Biochemist: We have a nanobody designed against CcmA, a cell shape determination protein from Crocinitomicaceae.

The target sequence, possibly a single domain, is: MFKGGNGKAAGPANSPDRLNRIVEGTSIKGDVKTDSNFRLDGTLEGTLDSTGKLVIGTTGKIVGEIVCANADIEGEIQGNIKVDGLLMIKSTAKIVGNIVAGKIGIETGAKFEGNCNMSNAPVEVTNNFVKEVEAENEEELVY

The starting nanobody is: QVQLVESGGGLVQPGRSLRLSCAASGYTLSSWLVAWYRQAPGKQRELVASILSTGRIKYADSVKGRFTISRDNGKNTVYLQMNSLKPEDTAVYYCNVRIFDYWGQGTQVTVSS

A model of the two together, with the target as the first chain:
Amino acid sequence: MFKGGNGKAAGPANSPDRLNRIVEGTSIKGDVKTDSNFRLDGTLEGTLDSTGKLVIGTTGKIVGEIVCANADIEGEIQGNIKVDGLLMIKSTAKIVGNIVAGKIGIETGAKFEGNCNMSNAPVEVTNNFVKEVEAENEEELVY
Amino acid sequence: QVQLVESGGGLVQPGRSLRLSCAASGYTLSSWLVAWYRQAPGKQRELVASILSTGRIKYADSVKGRFTISRDNGKNTVYLQMNSLKPEDTAVYYCNVRIFDYWGQGTQVTVSS
């Protein structure tokens, strides 16, 4: 009766990586919604909603708004991105616009111009000056 | 807290115009994609118009040429100008900030003789 002998042969290639991939040379105008991981090496003008991980490759570009669970950005974003988990801004990335993410990593060389909100609120945070403590301005005189 | 408030709805005759307003408190609308949706009784909610932070505008085919979405950054308000209204435009109209999935309470538009 029992038995199983069905140990099962799980193919590891199937489990983690249902990936939608848009290769370089493809241009989309419109709205993309997906429940899978998504890699963009082409261009999207519009919106992207993913419940999975987004990767924008070095040739990839989005103009518009992005919502996703996690993201690795090597390419270009013009507009807004909200990441529920971790946003990694890689060394080749160029982002112009607004970032909403509680966890952000930034590699040396990445370029970002705009606002970053790590509190999950839509209110823009006014940045104060950040100062190094090191700058002593004048000579010390000793008596 | 953050709130979206729609206004400008009402009862009008076919062929007339209404202007809806979406105002926000607690954040700036000019930075985000703002959309107008509508839901008629017994129907699914549908996109009417949207405006991205970059200025790109999108309309549903059923309203092109009659409706105009615009943004007034000085007043932190997004408008929907609805001209040449038809009975099929009757619905509750909602303002939405897409990236946060924020919705207003809706404003009723009724187009009837």

How does it sit?

Structural biologist: It lies across the target's strands and a neighbouring loop. Every structure and every rise, fall or tie in ranking is a computed estimate, not a measurement. Numbering runs sequentially along each chain, with no antibody scheme.

In CDR1, Trp32 rests on target Asn80, Asn98 and Val100. In CDR2, Arg56 and Lys58 form salt bridges with target Glu45 and Asp31, respectively. In CDR3, Arg98 pairs with target Asp49 and Glu65, while Ile99 and Phe100 supply hydrophobic contact. This design is our reference until a candidate outranks it.

Biochemist: What does Leu52Ser in CDR2 do?

Structural biologist: It ranks far lower. Leu52 only grazes target Gly46, Val63 and Gly64, yet with serine there is no reliable pose. Such light contacts don't explain the drop; a small polar residue may support the loop's shape less well.

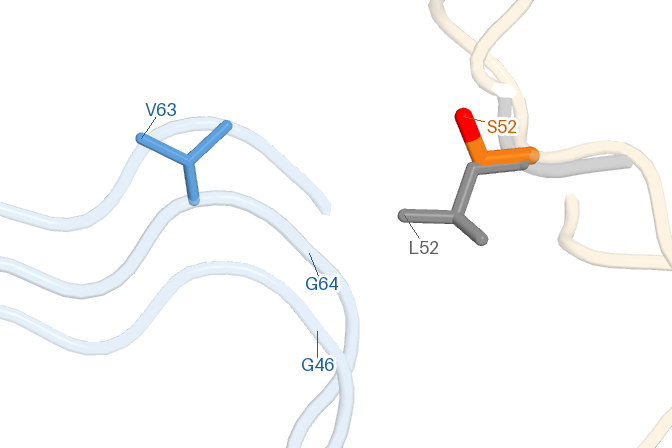
Leu52Ser overlaid on the earlier pose near target Gly46, Val63 and Gly64, with the old side chain gray, the new one orange and target residues blue. Only one of the repeated predictions is pictured each time, with dashes for its possible hydrogen bonds; the text goes by what most predictions agree on, which may be fewer bonds.

Biochemist: And Ile99Val, in CDR3?

Structural biologist: That candidate also ranks far lower. Ile99 lies against target Glu65, Val67 and Lys82, and valine yields no trustworthy placement. Even charged residues offer carbon stems to pack against, and valine, one carbon shorter, may fill the space between them poorly.

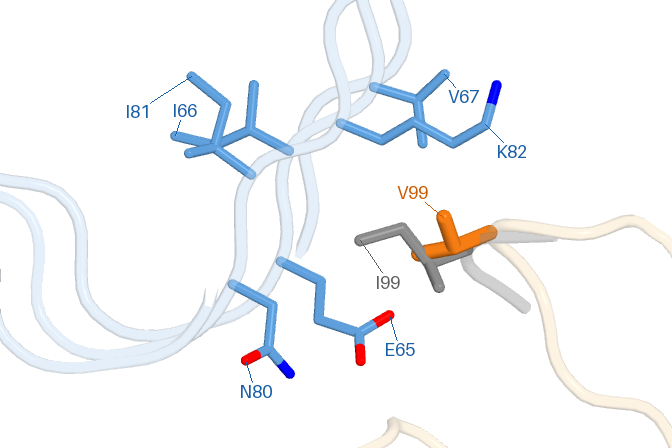
Ile99Val overlaid on the earlier pose, with target Glu65, Val67 and Lys82.

Biochemist: What about Tyr27Arg in CDR1 with Thr54Ser in CDR2?

Structural biologist: Together they rank much lower. Tyr27 leans on target Pro122 and Thr54 brushes target Val63, but the candidate has no dependable pose. Either the added charge or the missing methyl group could be responsible.

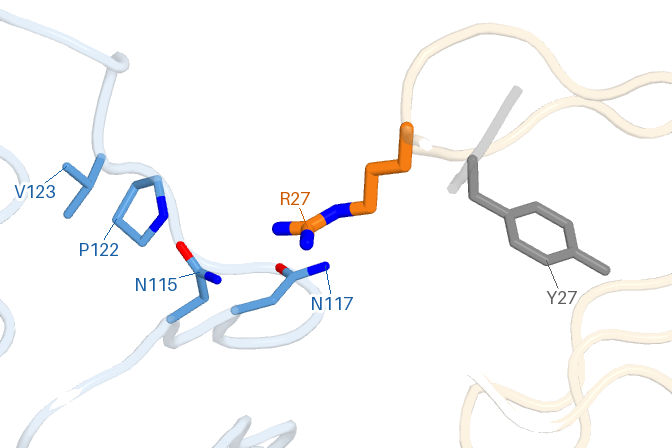
Tyr27Arg with target Asn117, Pro122 and Val123.

Biochemist: Suppose the substitution is Tyr27Val, alone.

Structural biologist: It ranks higher and becomes the reference. Valine makes no persistent target contact in place of the ring's contact with Pro122, and binder Phe100 loses touch with target Ala121. Those losses don't explain the gain, though the tyrosine is evidently dispensable.

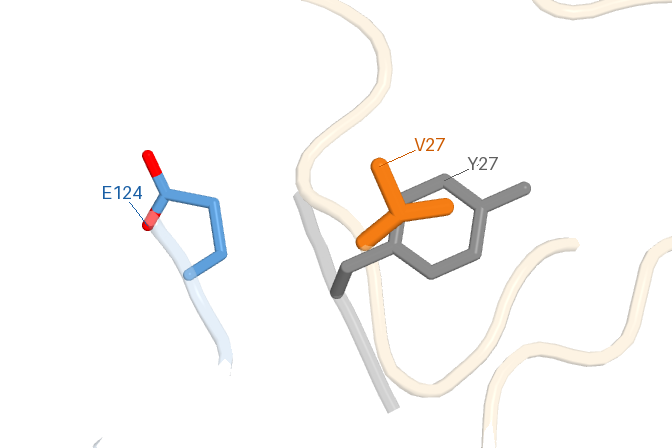
Tyr27Val near target Glu124, with the old binder overlaid on the new pose.

Biochemist: How does Phe100Trp in CDR3 fare?

Structural biologist: Higher again, so the reference now carries Val27 and Trp100. Phenylalanine covers target Val100 and Pro122; tryptophan keeps both and reaches Ala121 too. Its broader ring probably covers this nonpolar patch more completely.

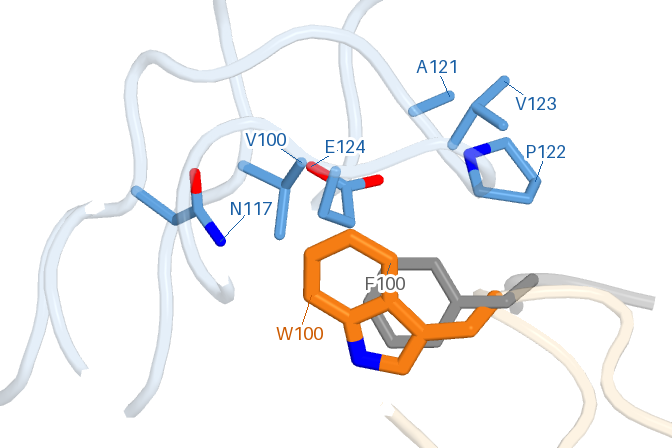
Phe100Trp with target Val100, Ala121 and Pro122.

Biochemist: Back in CDR2, what happens with Leu52Pro?

Structural biologist: The ranking is about level, and the reference stays. Leucine's contact with target Gly64 goes, but binder Ser53 gains a hydrogen bond to target Asn80 and binder Thr54 settles against target Gln78. Unlike serine, proline restricts the backbone, so it may hold the loop in a shape that compensates.

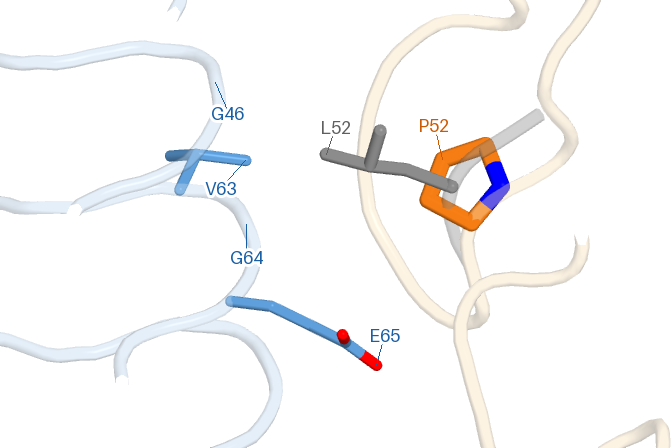
Leu52Pro with target Gly46, Val63, Gly64 and Glu65.

Biochemist: And Leu52Pro combined with Arg56Tyr, in the same loop?

Structural biologist: This pair ranks higher, and both substitutions enter the reference. Pro52 brings the same exchange of contacts as before. Arg56 lies against target Glu45, whereas Tyr56 spans both Glu45 and Lys29. Since proline alone is neutral, the gain probably comes from tyrosine, at least alongside Pro52. Its ring can rest on both side chains without setting a positive charge near the lysine.

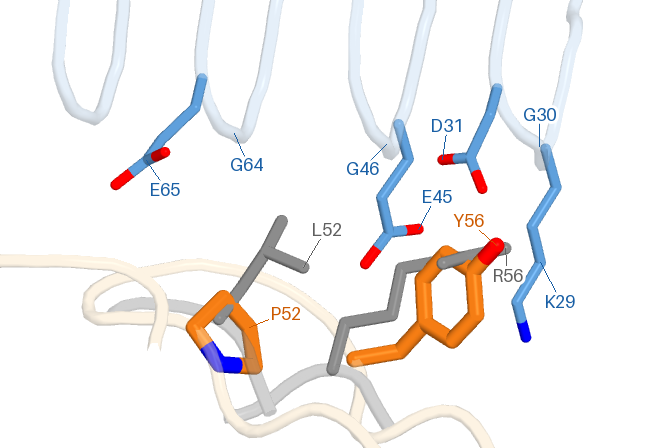
Arg56Tyr and Leu52Pro with target Lys29, Glu45, Gly46 and Gly64.

Biochemist: Where does Lys58Tyr with Ile99Gln land?

Structural biologist: Far lower, without a credible pose. Tyrosine cannot keep Lys58's salt bridge to target Asp31. Glutamine puts a polar amide where Ile99 now nestles against target Glu65, Asn80 and Lys82. Both could hurt, and their effects can't be separated.

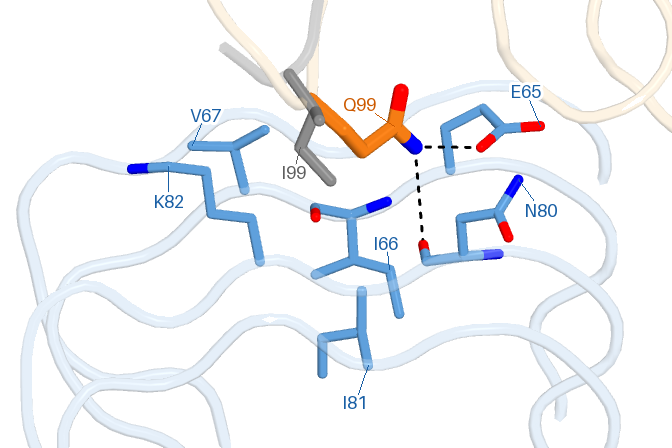
Ile99Gln with target Glu65, Asn80 and Lys82.

Biochemist: What about Ile99Thr with Trp100Phe?

Structural biologist: The candidate ranks much lower. Thr99 hydrogen-bonds to target Glu65 and still touches Lys82, but gives up the packing against Glu65 and Asn80. Trp100 in this reference covers target Lys82, Val100, Asn120, Ala121 and Pro122, of which phenylalanine keeps only Val100 and Pro122.

The nanobody also shifts. Its Arg98 gains a hydrogen bond to target Thr47, but its Val2 and Val27, which touch target Pro122 in the reference, come away, and its Ser31 loses a backbone bond to target Asn98. The new hydrogen bonds apparently cannot repay the combined losses.

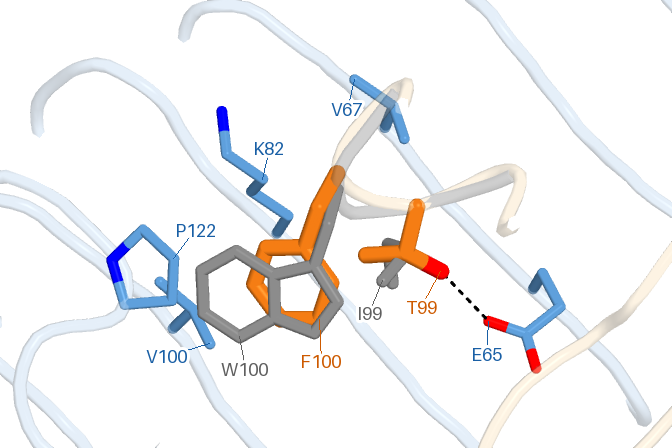
Ile99Thr and Trp100Phe with target Glu65, Lys82, Val100 and Pro122, the old binder overlaid on the new pose.

Biochemist: How do Thr54Gln and Arg98Asn do together?

Structural biologist: They rank far lower, and no convincing pose emerges. Thr54 sits against target Gln78, while Arg98 lies over target Thr47 and forms salt bridges with Asp49 and Glu65. Short, neutral asparagine cannot replace those charge pairs, which makes it a plausible cause, though the glutamine may contribute.

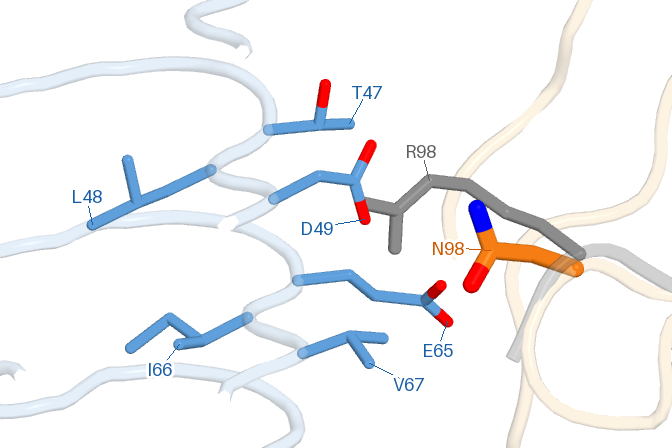
Arg98Asn overlaid on the earlier pose, with target Thr47, Asp49 and Glu65.

Biochemist: In CDR1, what does Ser31Tyr give?

Structural biologist: A lower rank. The backbone hydrogen bonds to target Asn80 and Asn98 survive, and the ring adds contact with target Val125. The contacts don't account for the decline; perhaps the bulk is awkward where the backbone approaches the target so closely.

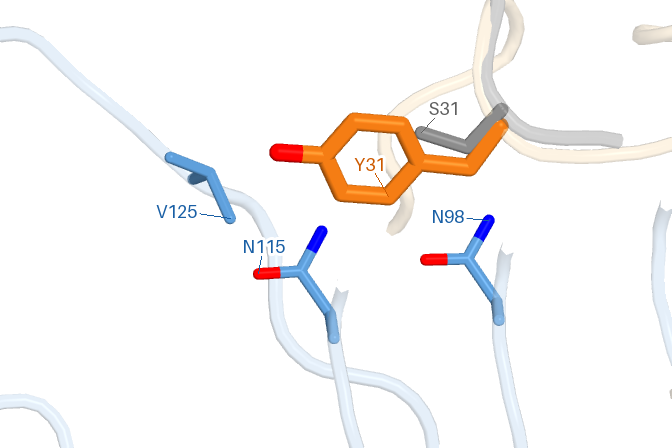
Ser31Tyr with target Asn98 and Val125.

Biochemist: And Ile99Lys?

Structural biologist: It ranks far lower. Isoleucine's fit against target Glu65, Asn80 and Lys82 gives way to no reliable pose at all. Lysine might pair with Glu65, but it would also approach the positive Lys82. Taken with the valine result, this suggests the site needs both isoleucine's size and its nonpolar character.

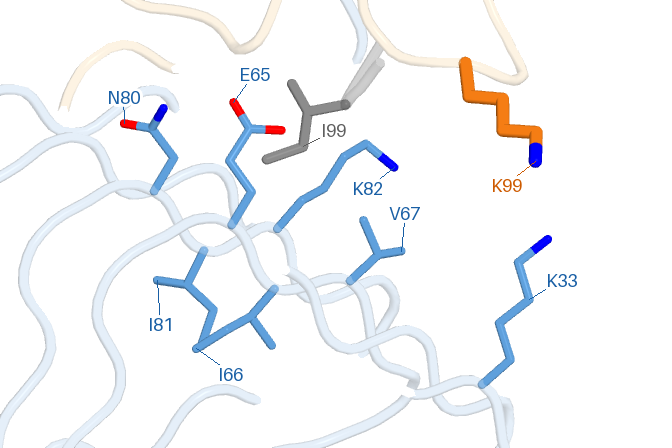
Ile99Lys overlaid on the earlier pose, with target Glu65, Asn80 and Lys82.

Biochemist: What about Ser53Leu in CDR2?

Structural biologist: Its rank is essentially unchanged, so serine stays. The hydrogen bond to target Asn80 is traded for packing against target Gly79, and binder Leu33 stops packing against target Glu65. Gains and losses seem to balance.

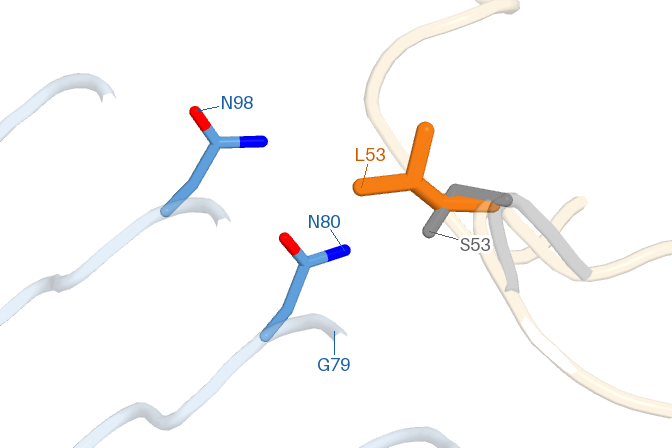
Ser53Leu with target Gly79, Asn80 and Asn98.

Biochemist: How does Ser31Thr with Trp100Val compare?

Structural biologist: It ranks much lower. Thr31 keeps the backbone bonds and adds a hydrogen bond to target Asn98, but valine holds none of tryptophan's contacts. The pose moves, with binder Val2 and Val27 leaving target Pro122 and binder Trp32 leaving target Val100. Losing the large ring is the likelier cause, although neither substitution is assessed alone.

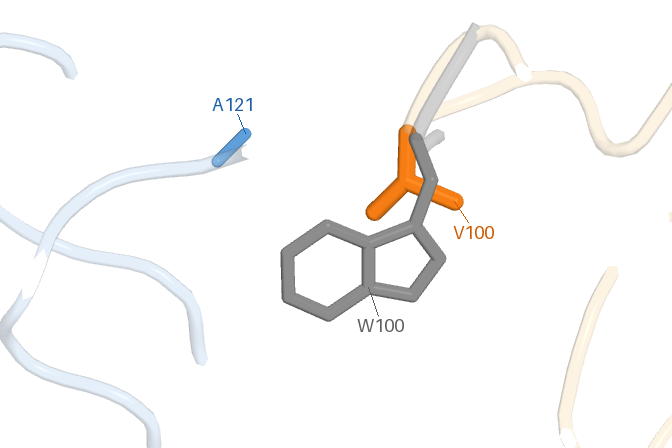
Trp100Val near target Ala121, with the old binder overlaid on the new pose.

Biochemist: And Trp32Glu with Tyr56Phe?

Structural biologist: That ranks far lower too, with no dependable placement. Glutamate replaces the broad ring lying on target Asn80, Asn98 and Val100 with a charge that is costly to bury. Phenylalanine removes only the hydroxyl from the ring on target Lys29 and Glu45. The first change is chemically harsher, but the blame can't be assigned.

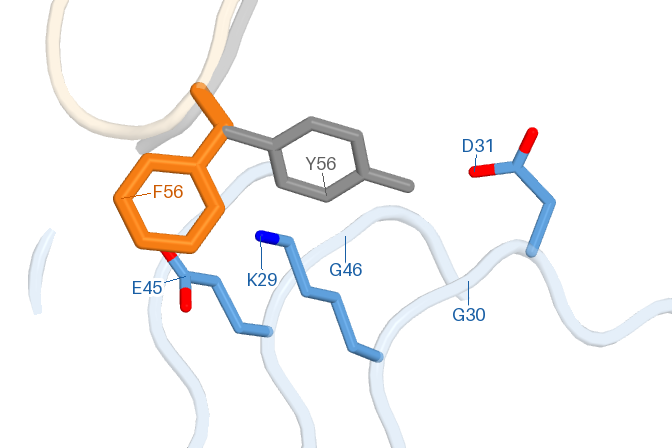
Tyr56Phe overlaid on the earlier pose, with target Lys29 and Glu45.

Biochemist: What does Gly26Arg in CDR1 do?

Structural biologist: It roughly ties with the reference and is not kept. Glycine just skims target Pro122 and Val123, while arginine reaches target Glu124 and forms a salt bridge. At the rim of an interface, water competes for both charges, which may be why this adds so little.

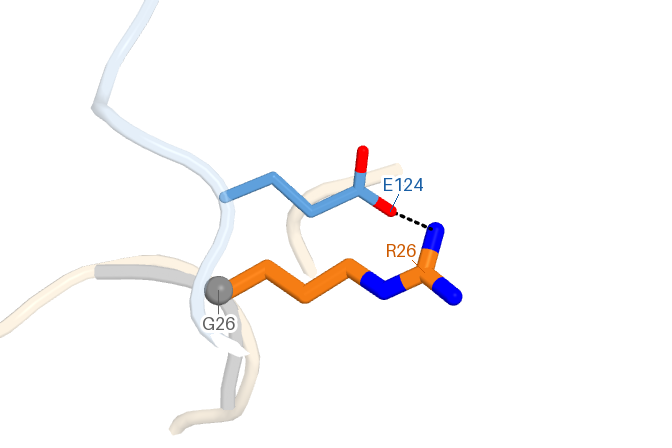
Gly26Arg with target Glu124.

Biochemist: Which design is best overall?

Structural biologist: The one carrying Tyr27Val, Leu52Pro, Arg56Tyr and Phe100Trp. It ranks far higher than the start, although its predicted interface has only moderate confidence and real binding is unknown.

Its sequence is: QVQLVESGGGLVQPGRSLRLSCAASGVTLSSWLVAWYRQAPGKQRELVASIPSTGYIKYADSVKGRFTISRDNGKNTVYLQMNSLKPEDTAVYYCNVRIWDYWGQGTQVTVSS

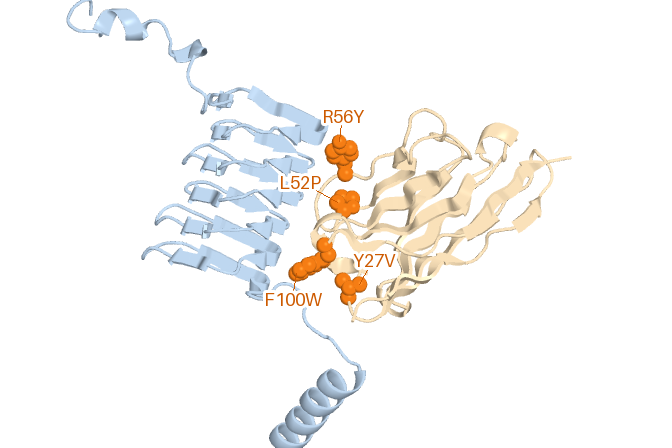
The final complex, with the target pale blue, the binder pale orange and side chains that differ from the start as orange spheres.

Biochemist: So what does this target want from a binder?

Structural biologist: The predictions favor a closely fitted hydrophobic centre. That means isoleucine at binder position 99, against target Glu65, Asn80 and Lys82, and a large aromatic, preferably tryptophan, at 100, over target Val100, Ala121 and Pro122. In CDR2 they favor tyrosine at 56, across target Lys29 and Glu45, accompanied by proline at 52. Valine is preferred to tyrosine at 27, and a small residue seems to suit 31, whose backbone bonds to target Asn80 and Asn98.

Binder Trp32 on the target's strands, Arg98 at the acidic Asp49 and Glu65, and Lys58 at Asp31 also look worth keeping, though the evidence comes only from paired substitutions. Positions 26 and 53 appear more tolerant.

The predictions argue against shortening or charging position 99, shrinking the ring at 100, or placing serine at 52 or tyrosine at 31. Nor do they reward every new contact: an extra hydrogen bond or peripheral salt bridge seems to matter less than preserving the central packing.